Researcher: The binder covers a surface of hydrogenase maturation factor HypA comprising its N-terminal helix, a neighbouring helix and the edge of its C-terminal strand.

Target: MHEITLCHHAMEIMQQHARQNHARRITAVWFEIGAFSCVEAESLRFCFDMVCRGTLAEGCELHLLEQQAQCWCHDCRVDVQLLAPQVLVCPQCGGRNLRVQADDGLQLKRLEIE

Starting minibinder: QRIIDFRGGSESEERISPEMSRRDFARMFRELLRRNGIRVSEAKFRRLVRRYWDLYSSFDPAAV

Predicted complex (target, then binder):
């Protein structure tokens, strides 16, 4: 499951909303990248450009917002932000008793249409 | 211009999943080739889909 399938599904959702709003064109889109998505923003930009060709969104501005790696620490009983998504250790206590709260996917936040 | 704002959350329908069936992956791949002007034979297409599907998923022995 990689950037290309995310971009494909993103495009389907974008087009669905554009059609519902009788848009002729999508000029900008904002996505939030889940902290645990294993998605690299530059790879996503490349795939998105390719997926947009020949669609209502061709040439649109792509805005990517990277989510913080938030978890619940069972030992500290508080929400913590990990130093990195790959470092599954509570920054307060050093424990590993964590519940993931940040997303592992891509979320559509805003569309600009004509 | 008009702006559409989405209220996010892990359960929002605007959340985009990477999950895709092999059939849908092949359909997507064919459309991407077409829109980018890349023409290949049906046999070559099936080999490409199998190769890329194997790279991006758990093994699918039903490919080809």
């Amino acid at each position: 499951m990689h950037e290309i399938t995310l971009c494909h599904h993103a495009m389907e959702i974008m087009q669905q909303h554009a059609r519902q709003n009788h848009a002729r064109r999508i000029t900008a889109v904002w996505f939030e990248i889940g902290a645990f998505s294993c998605v690299e923003a530059e790879s996503l930009r490349f795939c998105f450009d390719m997926v947009c060709r020949g669609t209502l969104a061709e040439g649109c501005e792509l805005h990517l917002l990277e989510q913080q790696a938030q978890c619940w620490c069972h030992d500290c009983r508080v929400d913590v932000q990990l130093l990195a998504p790959q470092v599954l250790v509570c920054p307060q206590c050093g424990g590993r008793n964590l519940r993931v709260q940040a997303d592992d996917g891509l979320q559509l936040k805003r569309l600009e249409i004509e | 211009q008009r702006i559409i704002d989405f209220r996010g959350g892990s359960e929002s329908e605007e959340r985009i999943s990477p999950e895709m069936s092999r059939r849908d992956f092949a359909r997507m791949f064919r459309e991407l080739l077409r829109r980018n002007g890349i023409r290949v034979s049906e046999a070559k297409f099936r080999r490409l889909v199998r190769r890329y599907w194997d790279l991006y998923s758990s093994f699918d022995p039903a490919a080809v």

Modeller: All structures and binding effects here are computed predictions, not laboratory measurements. Each binder mutant is compared with the incumbent, the best design so far.

Researcher: Binder I4 touches target N21 and I113, while binder I16 nestles among target L6, H9, A10, F31 and L106. How does I4→V + I16→E affect the bound state?

Modeller: It is predicted to be greatly destabilised. No reliable pose emerges. Burying glutamate in a mostly hydrophobic pocket is a plausible cause, but the mutations are not separated.

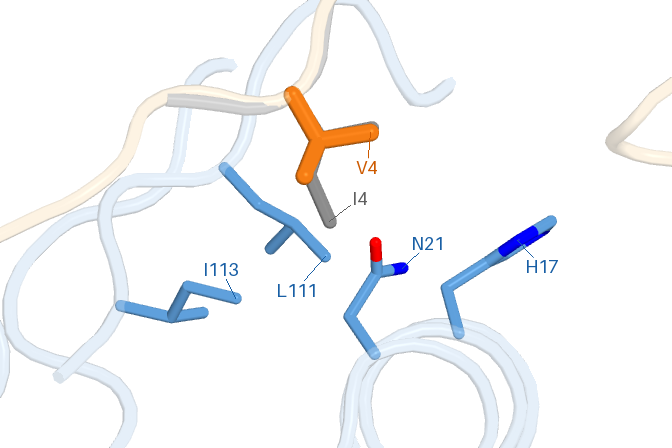
I4→V near target N21 and I113, with the old side chain gray, the new orange and target residues blue. Only one of the repeated predictions is pictured each time, with dashes for its possible hydrogen bonds; the text goes by what most predictions agree on, which may be fewer bonds.

Researcher: Binder Y56, in a loop, rests on target H2. Is Y56→G worth synthesising for tighter binding?

Modeller: Yes, predicted binding improves greatly, and this becomes the incumbent. Glycine only grazes that histidine, but binder F25 and F29 now reach target I4, while binder L32 shifts from there to target M50. Removing the ring may let the binder's first helix settle better.

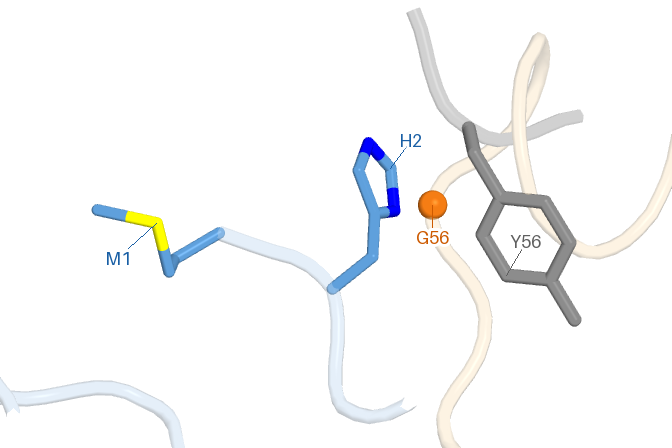
Y56→G beside target M1 and H2.

Researcher: Binder I16 fills its pocket from a loop and pairs backbones with target L106. Is I16→Y a better binder?

Modeller: No, it is predicted to be poorer. Tyrosine trades the pocket's L6, H9, A10 and F31 for target I13, G105 and Q107, and binder E14 loses its backbone bond to target L108. The ring probably displaces the loop.

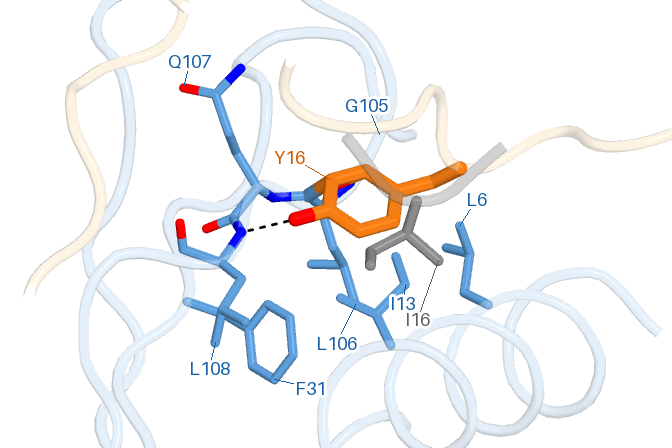
I16→Y among target L6, I13, F31 and L106.

Researcher: Binder I4, on the strand, lies against target N21 and I113 and pairs backbones with target L111. Does I4→L reduce affinity?

Modeller: No, predicted affinity stays about the same, so the incumbent stands. Leucine keeps those contacts and adds packing against target L111, suggesting either hydrophobic shape fits.

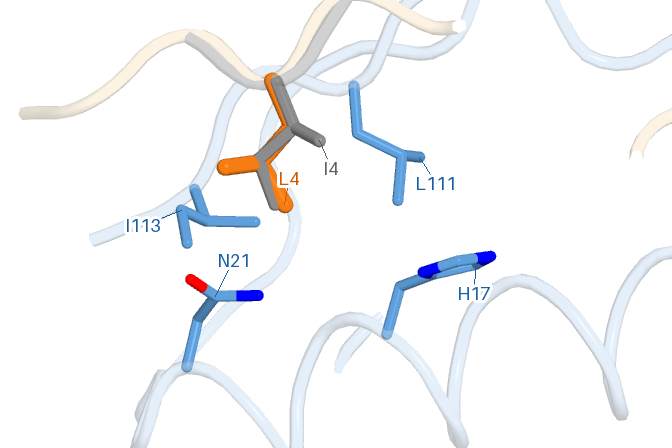
I4→L beside target N21, L111 and I113.

Researcher: Binder loop residue S57 only brushes target E3. Does S57→E send binding up, down or flat?

Modeller: Flat, in the prediction, and it is not kept. Glutamate also scarcely meets target E3, which may be why the like charges cost little.

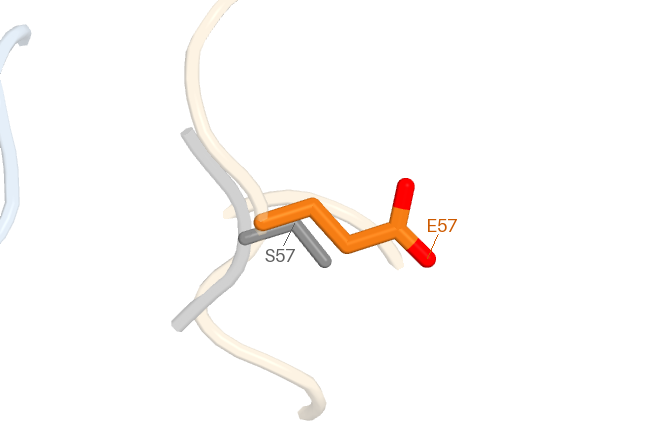
S57→E, with no target residue close enough to draw.

Researcher: Binder R35, on the first helix, hydrogen-bonds to the backbone of target V51 and R53. What does R35→W do to the bound state?

Modeller: Its modelled stability is essentially unaltered, so arginine stays. Tryptophan retains the bond to target R53 and lies against target R53 and G54, perhaps offsetting the lost bond.

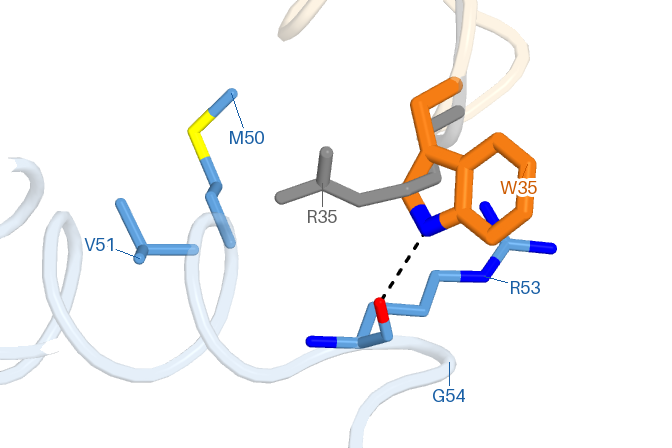
R35→W near target V51, R53 and G54.

Researcher: Binder Y52, on the second helix, touches target I4 and makes a backbone hydrogen bond with target H2. Is Y52→L worth making?

Modeller: Probably not; predicted binding looks unchanged, and tyrosine stays. Leucine contacts both residues without the bond, so nonpolar contact seems sufficient here.

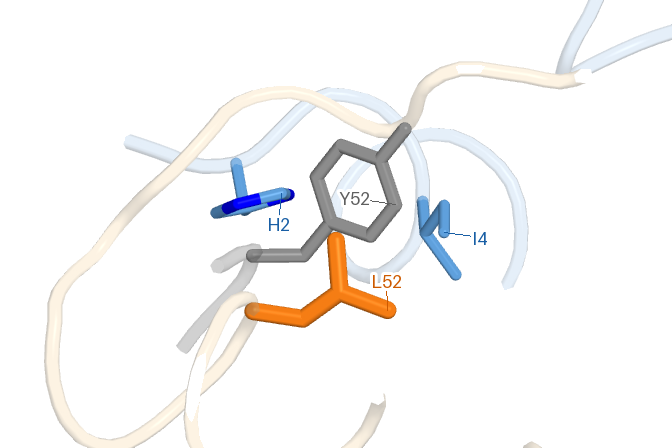
Y52→L beside target H2 and I4.

Researcher: Binder I16 occupies its pocket, and binder L32, on the first helix, meets target M50 and V51. Does I16→L + L32→W beat the incumbent?

Modeller: No, it is predicted to bind far worse. There is no trustworthy pose to inspect. Leucine might fit the pocket badly, or tryptophan might crowd the helix contact; neither can be singled out.

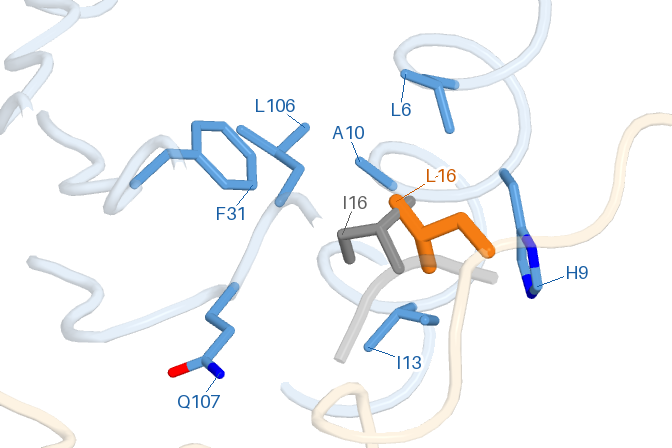
I16→L among target L6, H9, A10, F31 and L106.

Researcher: Binder loop residue R15 touches target Q107. Binder N36, on the first helix, contacts and hydrogen-bonds to target M50 and R53. Does R15→T + N36→Y reduce affinity?

Modeller: Yes, predicted affinity falls. Threonine hydrogen-bonds to target Q107, while tyrosine keeps asparagine's packing but loses both its bonds. That loss may matter, though either mutation could be responsible.

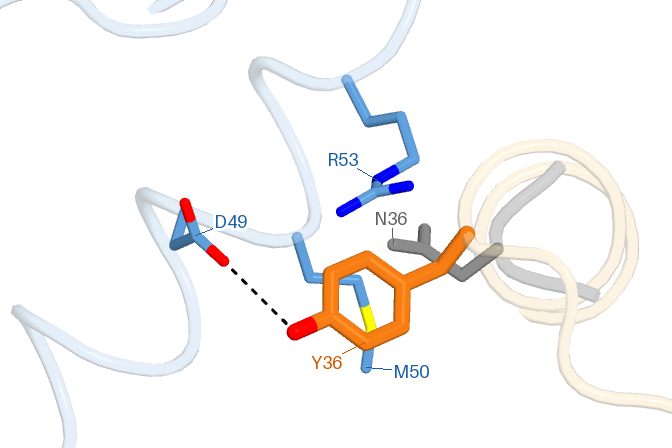
N36→Y near target D49, M50 and R53.

Researcher: Next to the pocket-filling binder I16, binder S17 skims target H9. Up, down or flat for I16→W + S17→Y?

Modeller: Down, by prediction. Tryptophan loses target L6 and H9, tyrosine finds no lasting contact, and binder E14 again loses its backbone bond to target L108. An oversized pocket residue would explain this, although the pair leaves the cause open.

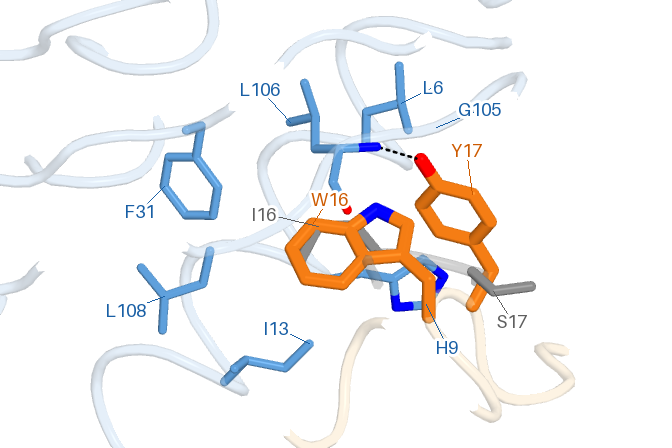
I16→W + S17→Y near target L6, H9, I13 and L106.

Researcher: Binder N36 bonds to target R53 and the backbone of target M50. How would you characterise the bound state with N36→W alone?

Modeller: It is strongly destabilised in the model. Tryptophan holds target M50 but loses target R53, and binder F25 and M28 come off target I4. Bulk here probably unseats the helix.

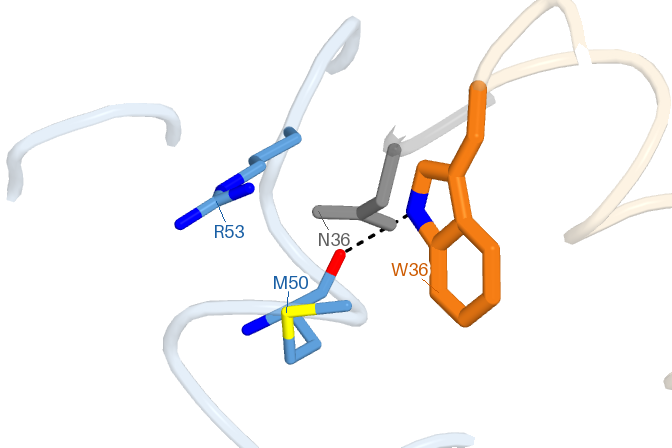
N36→W beside target M50 and R53.

Researcher: Binder F59, in the tail loop, lies against target I4, F46, C47 and M50, with backbone hydrogen bonds to target E3 and S43. Is F59→N worth synthesising for tighter binding?

Modeller: Probably not; computed binding is about level, and phenylalanine stays. Asparagine makes no persistent contact, and binder F25, F29 and Y52 lose target I4. The contacts do not explain why this costs so little.

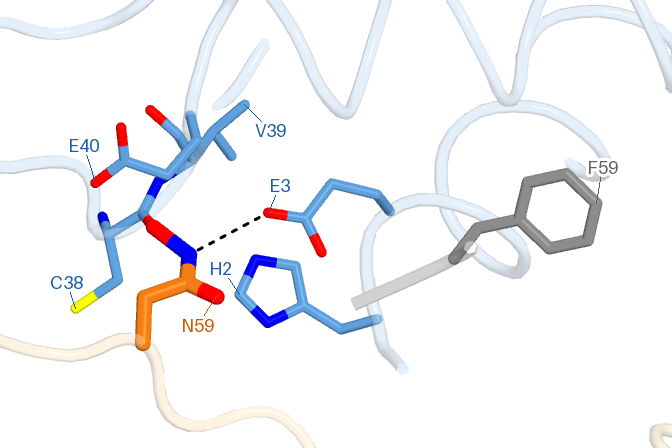
F59→N, with the old binder laid onto the new pose, near target H2, E3 and E40.

Researcher: Binder I16 reaches target L6 and H9 as well as A10, F31 and L106. Is I16→F the better binder?

Modeller: No, it is expected to be poorer. Phenylalanine gains target I13 but loses target L6 and H9, and the loop's backbone bonds to target L106 and L108 disappear. Shape appears to matter beyond hydrophobicity.

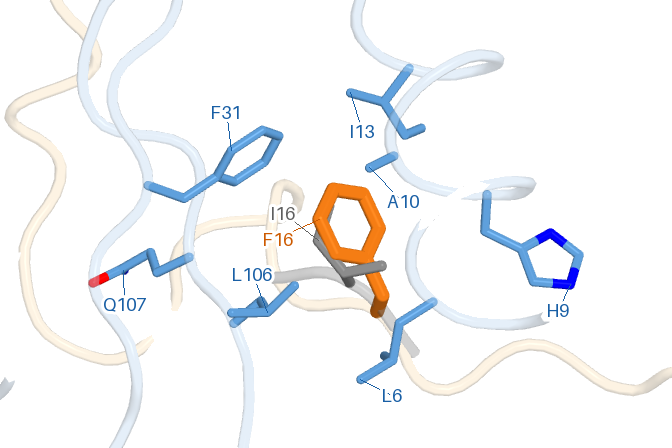
I16→F among target A10, I13, F31 and L106.

Researcher: In the binder's loops, E14 hydrogen-bonds to target H17 and pairs backbones with target L108, while S58 hardly reaches target E3, E40 and S43. Does E14→T + S58→G lower affinity?

Modeller: No, modelled affinity holds, and the incumbent remains. Threonine bonds to target Q107 in place of H17, and glycine stays peripheral. The backbone pairing survives, which may matter more than the side chain.

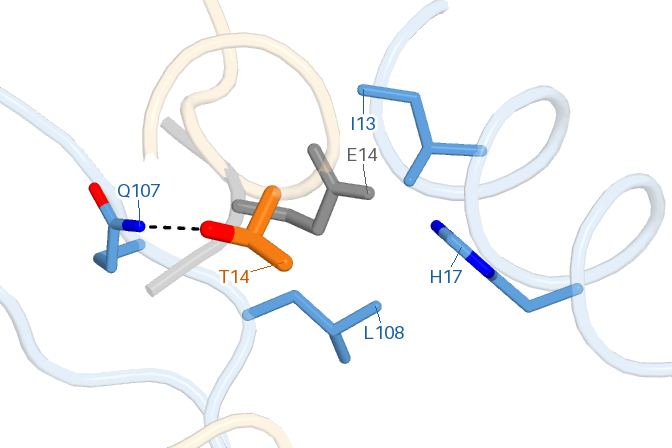
E14→T near target H17, Q107 and L108.

Researcher: Binder loop residue E13 touches target Q107 and forms a salt bridge with target K109. Binder P18, further along, rests on target M1, T5, L6 and H9. Up, down or flat for E13→G + P18→S?

Modeller: Up, as modelled, and both join Y56→G in the incumbent. The new residues make only glancing contacts, while binder R2 gains packing against target N21, and binder M20 against target H9. A more flexible loop may seat better, but neither mutation can take the credit alone.

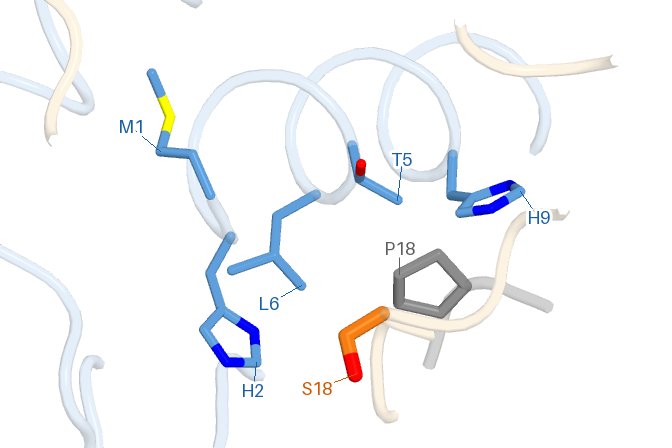
P18→S near target M1, T5, L6 and H9.

Researcher: Binder W53, on the second helix, just grazes target T5. What is the impact of W53→Y on the bound state?

Modeller: It is predicted to be stabilised, so the mutation is kept. Tyrosine only brushes target H2, and direct contacts do not explain the gain.

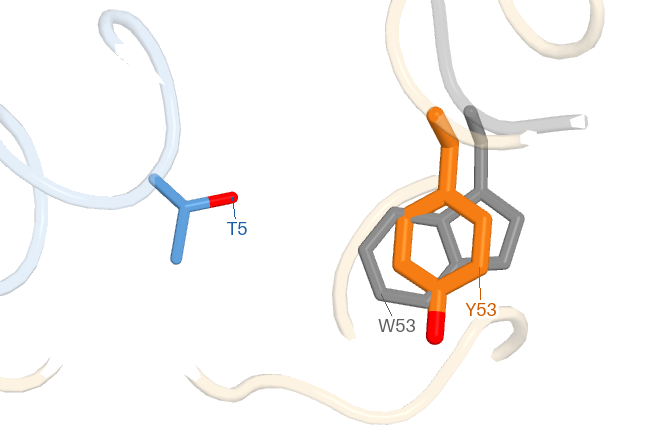
W53→Y near target T5.

Researcher: Which design is best overall?

Modeller: The one carrying E13→G + P18→S + W53→Y + Y56→G, predicted to bind far better than the start, with a confidently modelled interface.

Its sequence: QRIIDFRGGSESGERISSEMSRRDFARMFRELLRRNGIRVSEAKFRRLVRRYYDLGSSFDPAAV

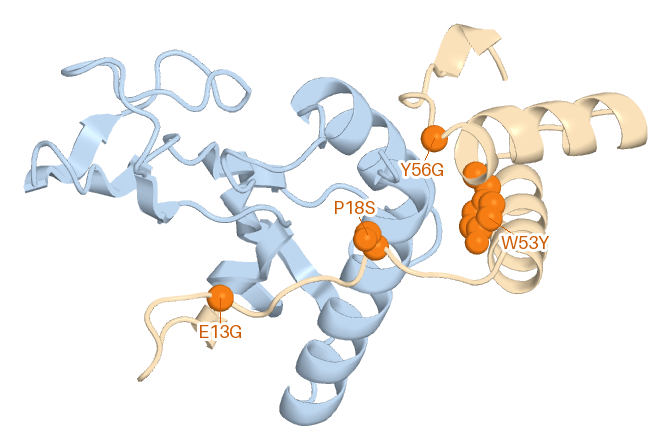
The final complex, with the target pale blue, the binder pale orange and side chains that differ from the start as orange spheres.

Researcher: What does this target want from a binder?

Modeller: The predictions favour backbone pairing along HypA's C-terminal strand through binder R2, I4, F6, E14 and I16. Binder position 4 accepts isoleucine or leucine, and position 16 does best with isoleucine. Avoid aromatics at 16; glutamate and leucine are suspect too, though each appears only alongside another mutation.

On the helical surface, the favoured design covers target I4, M50 and V51 with hydrophobic binder F25, M28, F29 and L32. Binder position 36 prefers small, hydrogen-bonding asparagine to a bulky ring, whereas positions 35, 52, 57 and 59 tolerate the replacements tried. Around these contacts, the predictions favour less bulk or rigidity in the binder: glycine at 56, tyrosine over tryptophan at 53, and glycine at 13 together with serine at 18.